The binder covered a largely helical surface of the DUF4296 domain-containing protein from Elizabethkingia, where a hydrophobic patch lay beside a helix rich in glutamine and charged residues. All structures and all gains or losses in binding were computational predictions, and none was checked by experiment.

Target sequence: MKYPIIITCFASLLTFGQTAKAKKAESLIRLEESETNFKKDLSASISKLKMANNTNVSPLYYQSLESELSYQSMLKNLIPVYEKYLTNEELDARIKNHKSKVQKPVKANHTFDTERQKAVIQWQNQAKEAADKAIAK

Starting 74-residue minibinder: SEKRRRYLLVFLVFYKFANSLFRKGGNKKVREAAEAIANGDFDEADEILEEADDDEKELIEFLRKQAAKALEAA

Backbone model:
Amino acid sequence: MKYPIIITCFASLLTFGQTAKAKKAESLIRLEESETNFKKDLSASISKLKMANNTNVSPLYYQSLESELSYQSMLKNLIPVYEKYLTNEELDARIKNHKSKVQKPVKANHTFDTERQKAVIQWQNQAKEAADKAIAK
Amino acid sequence: SEKRRRYLLVFLVFYKFANSLFRKGGNKKVREAAEAIANGDFDEADEILEEADDDEKELIEFLRKQAAKALEAA
């Protein structure tokens, strides 16, 4: 890679190719779910799977699964949902609310809530399918 | 079938992980339906679906579809 080392970060590449609305959506997602908390929660979920499954499952499955469920892949899957189902005004309001010291309930957007949850579940299922495929070789 | 039960457990763990994202928590009826699906009790899930509102129905139907696809692949 001829660019600076930080360029290996997909977040930088997303910023270069994103609309202003997409950048705003990414900012909101990062406020709602920090990369640090996301990684902790994912690791805890993977640990639960390891404890619940017997020892016959390849360690590569869990490694592949955790790799496929990266914070960057979550952003790639969710930014389009935020762009499509929230207006710029709704994005601005949610960002402002997250930065305030007293957080008020955000005006509900049921379609966005449903589509975000569906997108999260689809992202997880795609990751599971990729992990299954990786260990089948 | 032990393989089927393990796969449904994976489904439930990931549904709970999805609910933990964004500090949103889950909808009670949707969570109850997901737990019923994970236990293989699709009759109970259908009973919950019948009493659910339109937004809840959409999510429960989606979860059932995702669980069915996952079981078919297993």

In the starting model, binder helix 1 placed F17 against target F38, D41, L42 and S45, and the following loop set F22 against target I29 and L78. Binder helix 4 ran along the target from T114 to N125. In each round, a script mutated the parent, the best design so far.

## Round 1

With F22->D, R23->K, L59->F and Q66->D, predicted affinity was far lower, and the parent was kept. The variant could not be placed reliably on the target. Binder F22 had touched target I29, E32, E33, L78 and R116, so aspartate probably sacrificed hydrophobic packing while bringing negative charge near glutamates, although the other mutations may have contributed.

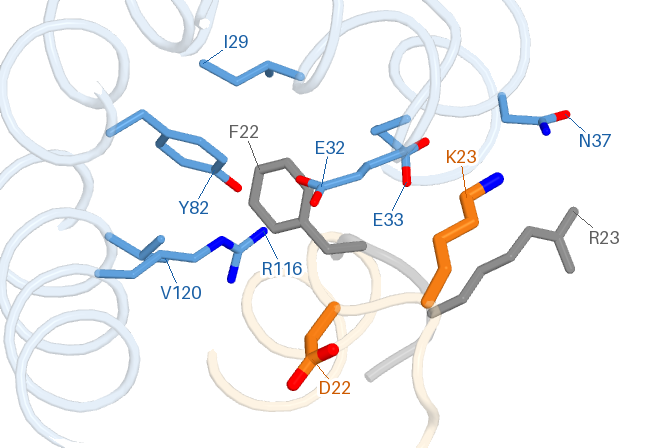
F22->D and R23->K near target I29, E32, E33 and R116, with old side chains gray, new ones orange and target residues blue. Only one of the repeated predictions is pictured each time, with dashes for its possible hydrogen bonds; the text counts only contacts that most of the models share.

## Round 2

The pair N19->D and L63->E scored far below the parent and was discarded. Binder N19 had hydrogen-bonded to target Q117, and binder L63 had rested on target I121. No dependable complex emerged, but burying carboxylates at these sites would plausibly be costly.

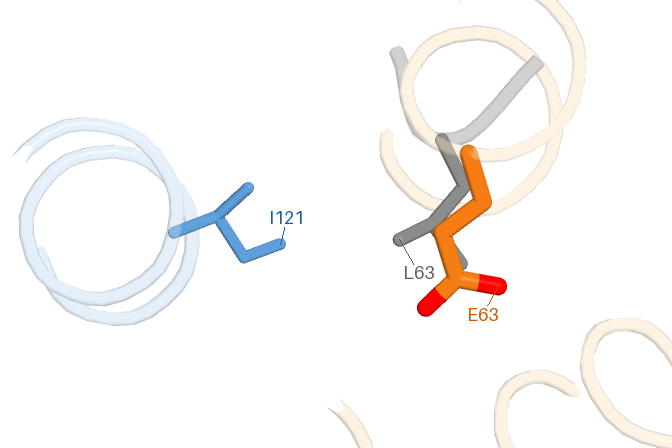
L63->E beside target I121.

## Round 3

F14->L and A18->S had a positive predicted effect and were carried forward. Binder L14 kept target L65, Q124 and K128 but no longer reached L49 or L69. Binder S18 traded packing on target V120 for a hydrogen bond to Q117, while binder F17 gained target W123. The new hydroxyl, the smaller side chain at position 14, or both may have helped.

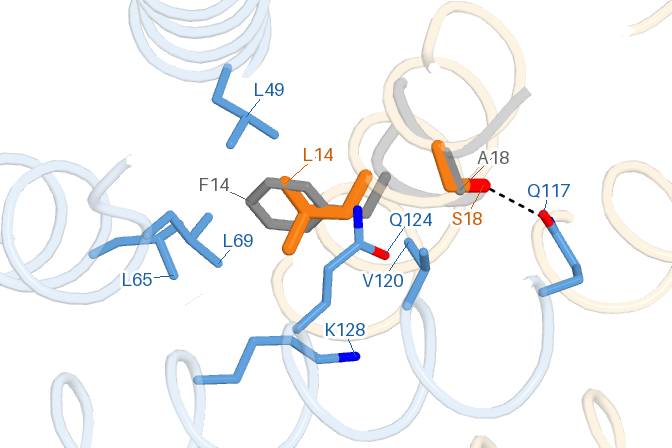
F14->L and A18->S among target L49, L65, Q117, V120 and Q124.

## Round 4

A variant carrying D54->E, D55->Q and A70->Q outperformed the parent in silico and replaced it. Binder D55 had only grazed target H110 and T114, whereas the longer glutamine hydrogen-bonded to the H110 backbone and to T114. Binder Q70 newly packed against target K128 and bonded to E129, and binder Y7 engaged target D132. Position 54 stayed off the interface, suggesting that the added contacts mattered more.

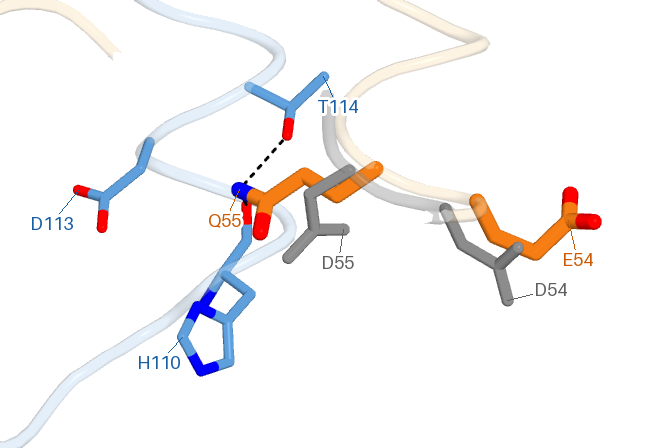
D55->Q and D54->E near target H110, D113 and T114.

## Round 5

Y7->T with Q55->L left predicted affinity about unchanged, so the parent stayed. Binder T7 touched target K128 instead of D132, and binder R6 lost its salt bridge to D132. Binder L55 still met target H110, without glutamine's hydrogen bonds. These polar contacts were apparently dispensable, or their loss was offset.

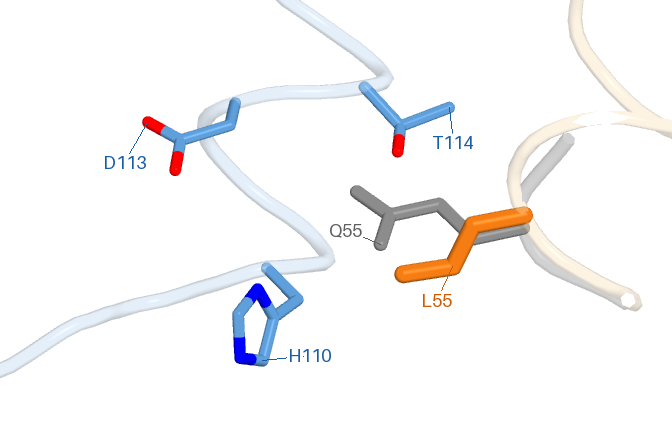
Q55->L near target H110, D113 and T114.

## Round 6

F17->Y and F62->W had a strongly negative predicted effect and were dropped. In the parent, binder F17 lay against target F38, L42 and W123, and binder F62 against target K118, I121 and Q122. Larger, more polar rings may have fitted poorly, but the variant's position was too uncertain to tell.

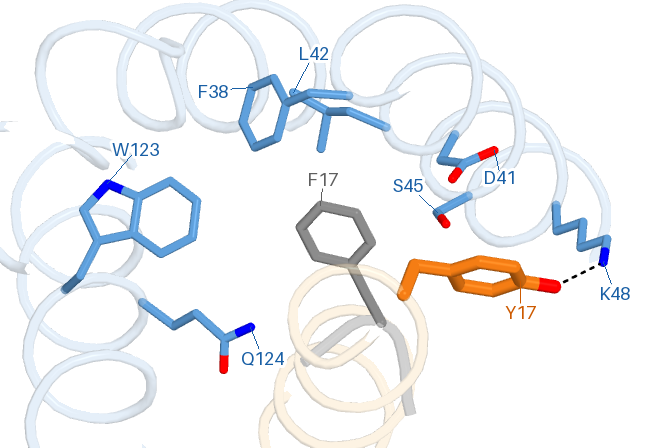
F17->Y among target F38, L42 and W123.

## Round 7

Together, F17->Q, R23->G, K24->T and Q55->I scored far below the parent, which was retained. No reliable binding mode was found. The mutations removed the binder's F17 ring, its K24 salt bridge to target D113 and its Q55 amide, any of which could have mattered.

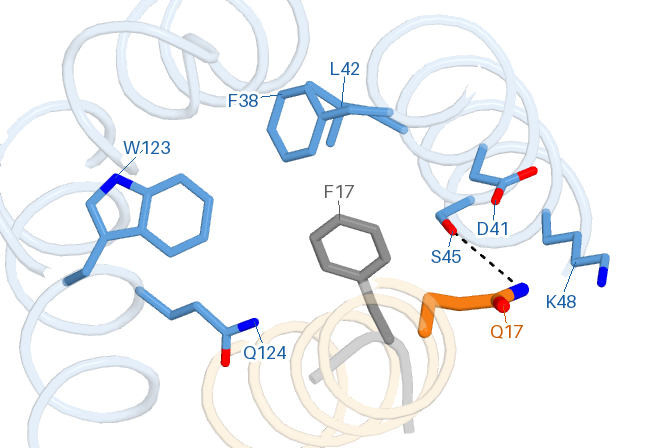
F17->Q among target F38, D41, L42 and W123.

## Round 8

Predicted affinity was higher with Y7->T and S20->K, and both were adopted. Binder T7 again exchanged target D132 for K128, while binder R6 and Q70 gained hydrogen bonds to target T55 and K128, respectively. Comparison with round 5 hinted at a role for S20->K without isolating it. Its contacts did not explain the gain: serine had brushed target E33 and D41, whereas lysine sat near the like-charged target K48.

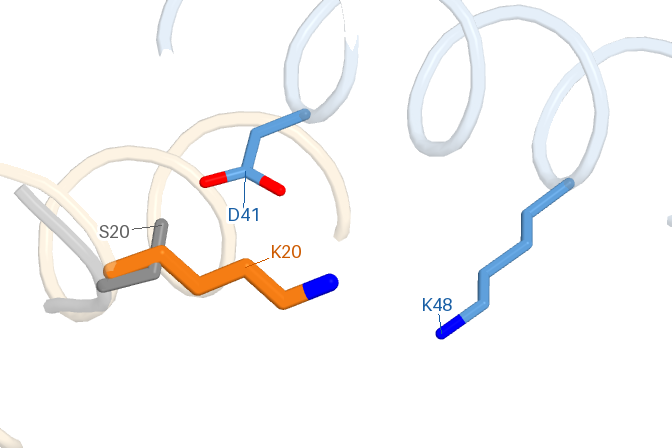
S20->K near target D41 and K48.

## Round 9

The combination of E2->Q, L9->F, F17->L and F62->N greatly underperformed in silico and was set aside. It yielded no trustworthy complex. Binder E2 had touched target T55, and binder L9 target L49, A52 and N53. Losing the broadly packed rings at binder positions 17 and 62 was a plausible cause, even though leucine is hydrophobic.

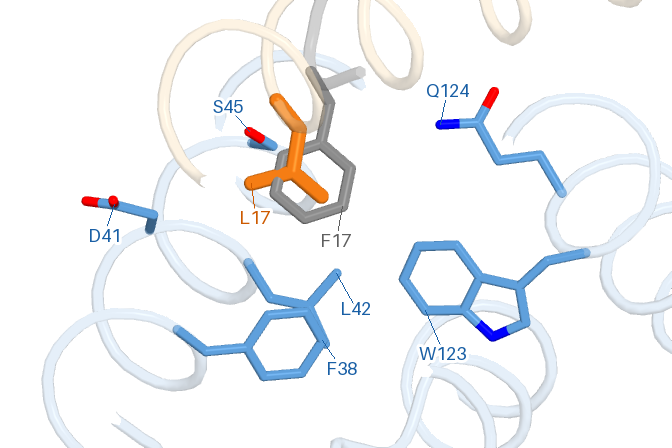
F17->L among target F38, L42 and W123.

## Round 10

S18->A, K24->G, Q55->D and Q70->E lowered predicted affinity and were not kept. The binder lost the hydrogen bond from S18 to target Q117, the salt bridge from K24 to target D113, and the bonds from Q55 to target H110 and T114. A new salt bridge between binder E70 and target K128 apparently did not compensate.

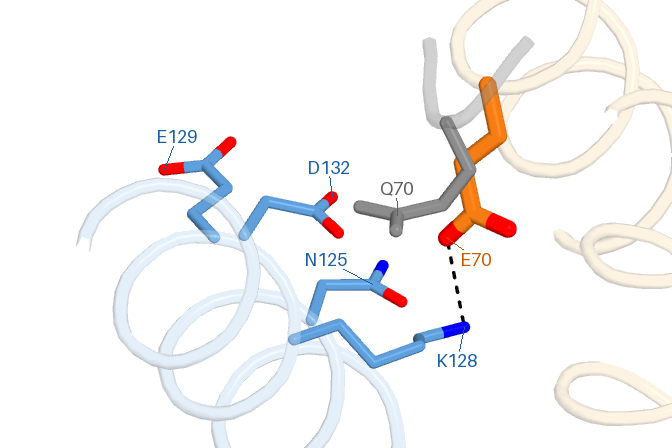
Q70->E near target N125, K128, E129 and D132.

## Round 11

The predicted effect of G25->P and E44->K was roughly neutral, leaving the parent in place. Neither the binder's loop position nor its helix 3 position engaged the target steadily before or after, although binder R6 lost its bond to target T55.

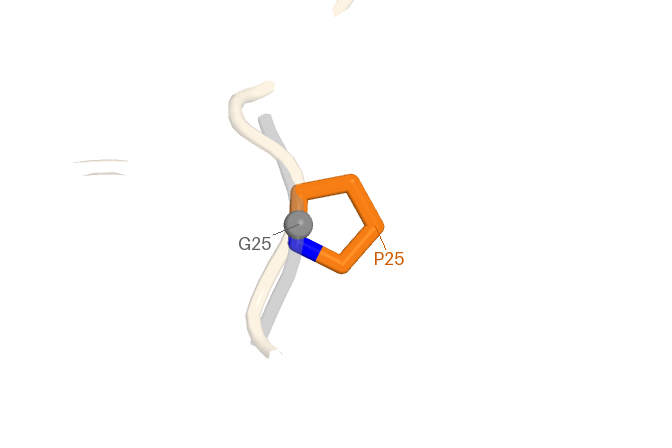
G25->P, with no target residue close enough to be drawn.

## Round 12

With V10->I, R31->D, R64->I and Q70->L, the design scored above the parent and succeeded it. Binder I10 retained target L49, Y61 and K128. Binder L70 kept packing on target N125 and K128 but gave up the hydrogen bond to K128. Positions 31 and 64 made no lasting contact. Extra nonpolar surface may have helped, but no new partner explained the gain.

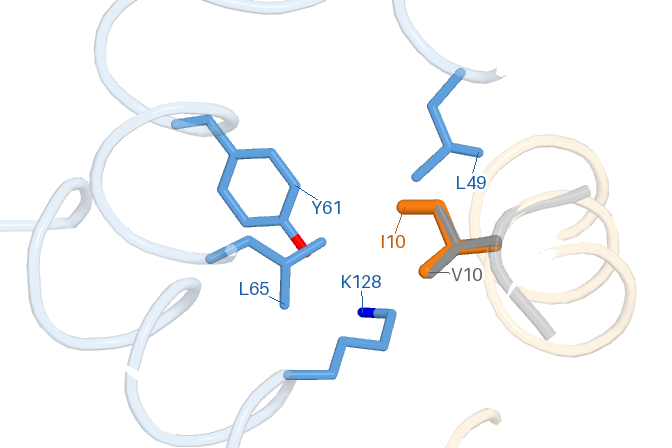
V10->I among target L49, Y61, L65 and K128.

## Round 13

L9->I, L14->I, L59->K and L70->M gave far lower predicted affinity and were rejected. Binder positions 9 and 70 kept their neighbors, but I14 lacked the backbone hydrogen bond to target Q124, and binder K59 and S18 both lost target Q117. A β-branched residue at 14 or a charge at 59 may have disturbed the fit along this target helix.

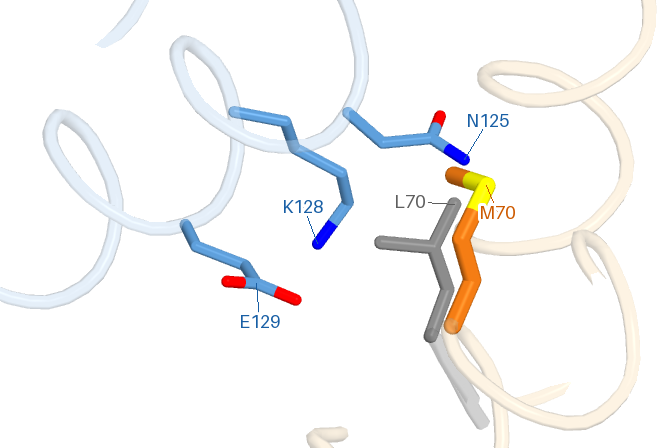
L70->M near target N125, K128 and E129.

## Round 14

E2->A, S18->D, Q55->V and Q66->M underperformed in silico, and the parent remained. Binder positions 2 and 18 lost hydrogen bonds to target N56 and Q117, respectively, and V55 scarcely reached target T114. Binder M66 packed on target I121 and N125 but kept only the backbone bond to N125. The combined loss of polar contacts probably contributed.

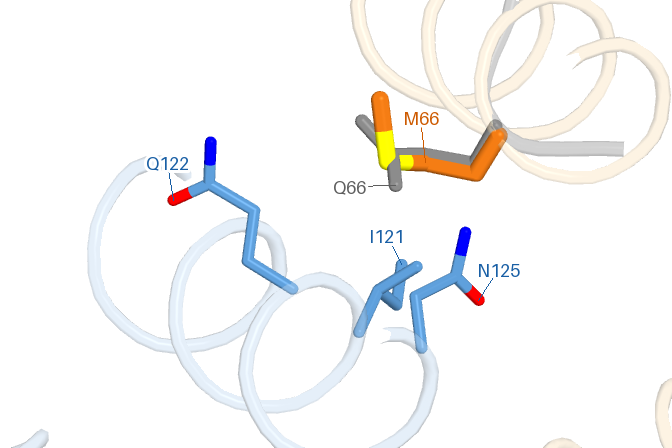
Q66->M near target I121, Q122 and N125.

## Round 15

For F17->W, K20->L, Q55->M and F62->V, the predicted effect was large and negative, and none was retained. Binder W17 additionally reached target L69 and Q124, while binder L20 met target D41. However, binder V62 lost target Q122, position 55 lost its hydrogen bonds, and binder E58 lost its salt bridge to target K118. Weakened helix 4 contacts, or crowding by tryptophan, may have outweighed the added packing.

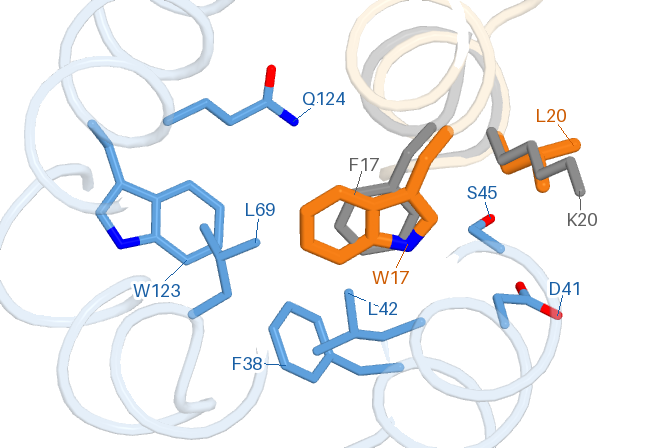
F17->W and K20->L among target F38, D41, L69 and W123.

## Round 16

F17->N, K20->Y, L59->Q and L70->S scored far below the parent and were discarded. Binder N17 no longer met target F38, L42 or W123, and binder Y20 found no steady partner. Binder Q59 and S70 only skimmed surfaces their leucines had covered, consistent with a general loss of hydrophobic packing.

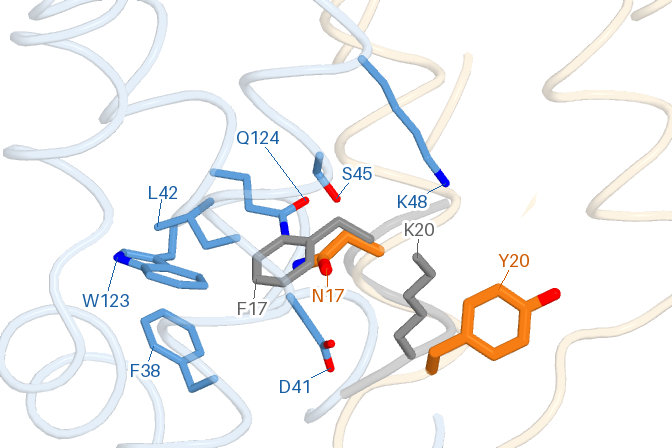
F17->N and K20->Y among target F38, D41, K48 and W123.

## Final design and target preferences

The best design came from round 12 and scored far above the start in silico. It carried Y7->T, V10->I, F14->L, A18->S, S20->K, R31->D, D54->E, D55->Q, R64->I and A70->L.

Final sequence: SEKRRRTLLIFLVLYKFSNKLFRKGGNKKVDEAAEAIANGDFDEADEILEEADEQEKELIEFLIKQAAKLLEAA

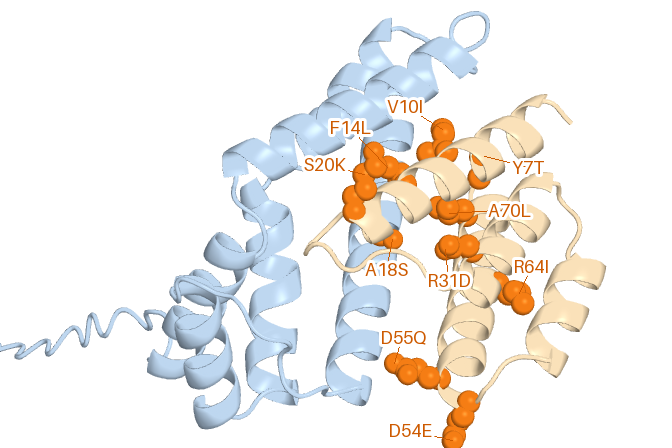
The final complex, with the target pale blue, the binder pale orange and side chains differing from the start as orange spheres.

The predictions favored a hydrophobic interface with binder F17 on target F38, L42 and W123, binder F22 on target I29, M74 and L78, and binder F62 and L63 on target I121. Aliphatic side chains at binder positions 10, 13, 14, 21, 59 and 70 extended this packing. Neutral hydrogen-bonding groups were favored alongside it: binder S18 for target Q117, binder Q66 for target N125, and binder Q55 for target H110 and T114, although leucine at 55 was tolerated once.

Because mutations always came in groups, these preferences remained inferences. Every replacement of binder F17 accompanied a large predicted loss, as did every replacement of F62, which was never changed without F17. The predictions therefore favored keeping both phenylalanines and avoiding acidic residues at binder positions 18, 19, 22, 63 and 66, as well as polar or charged replacements for L59.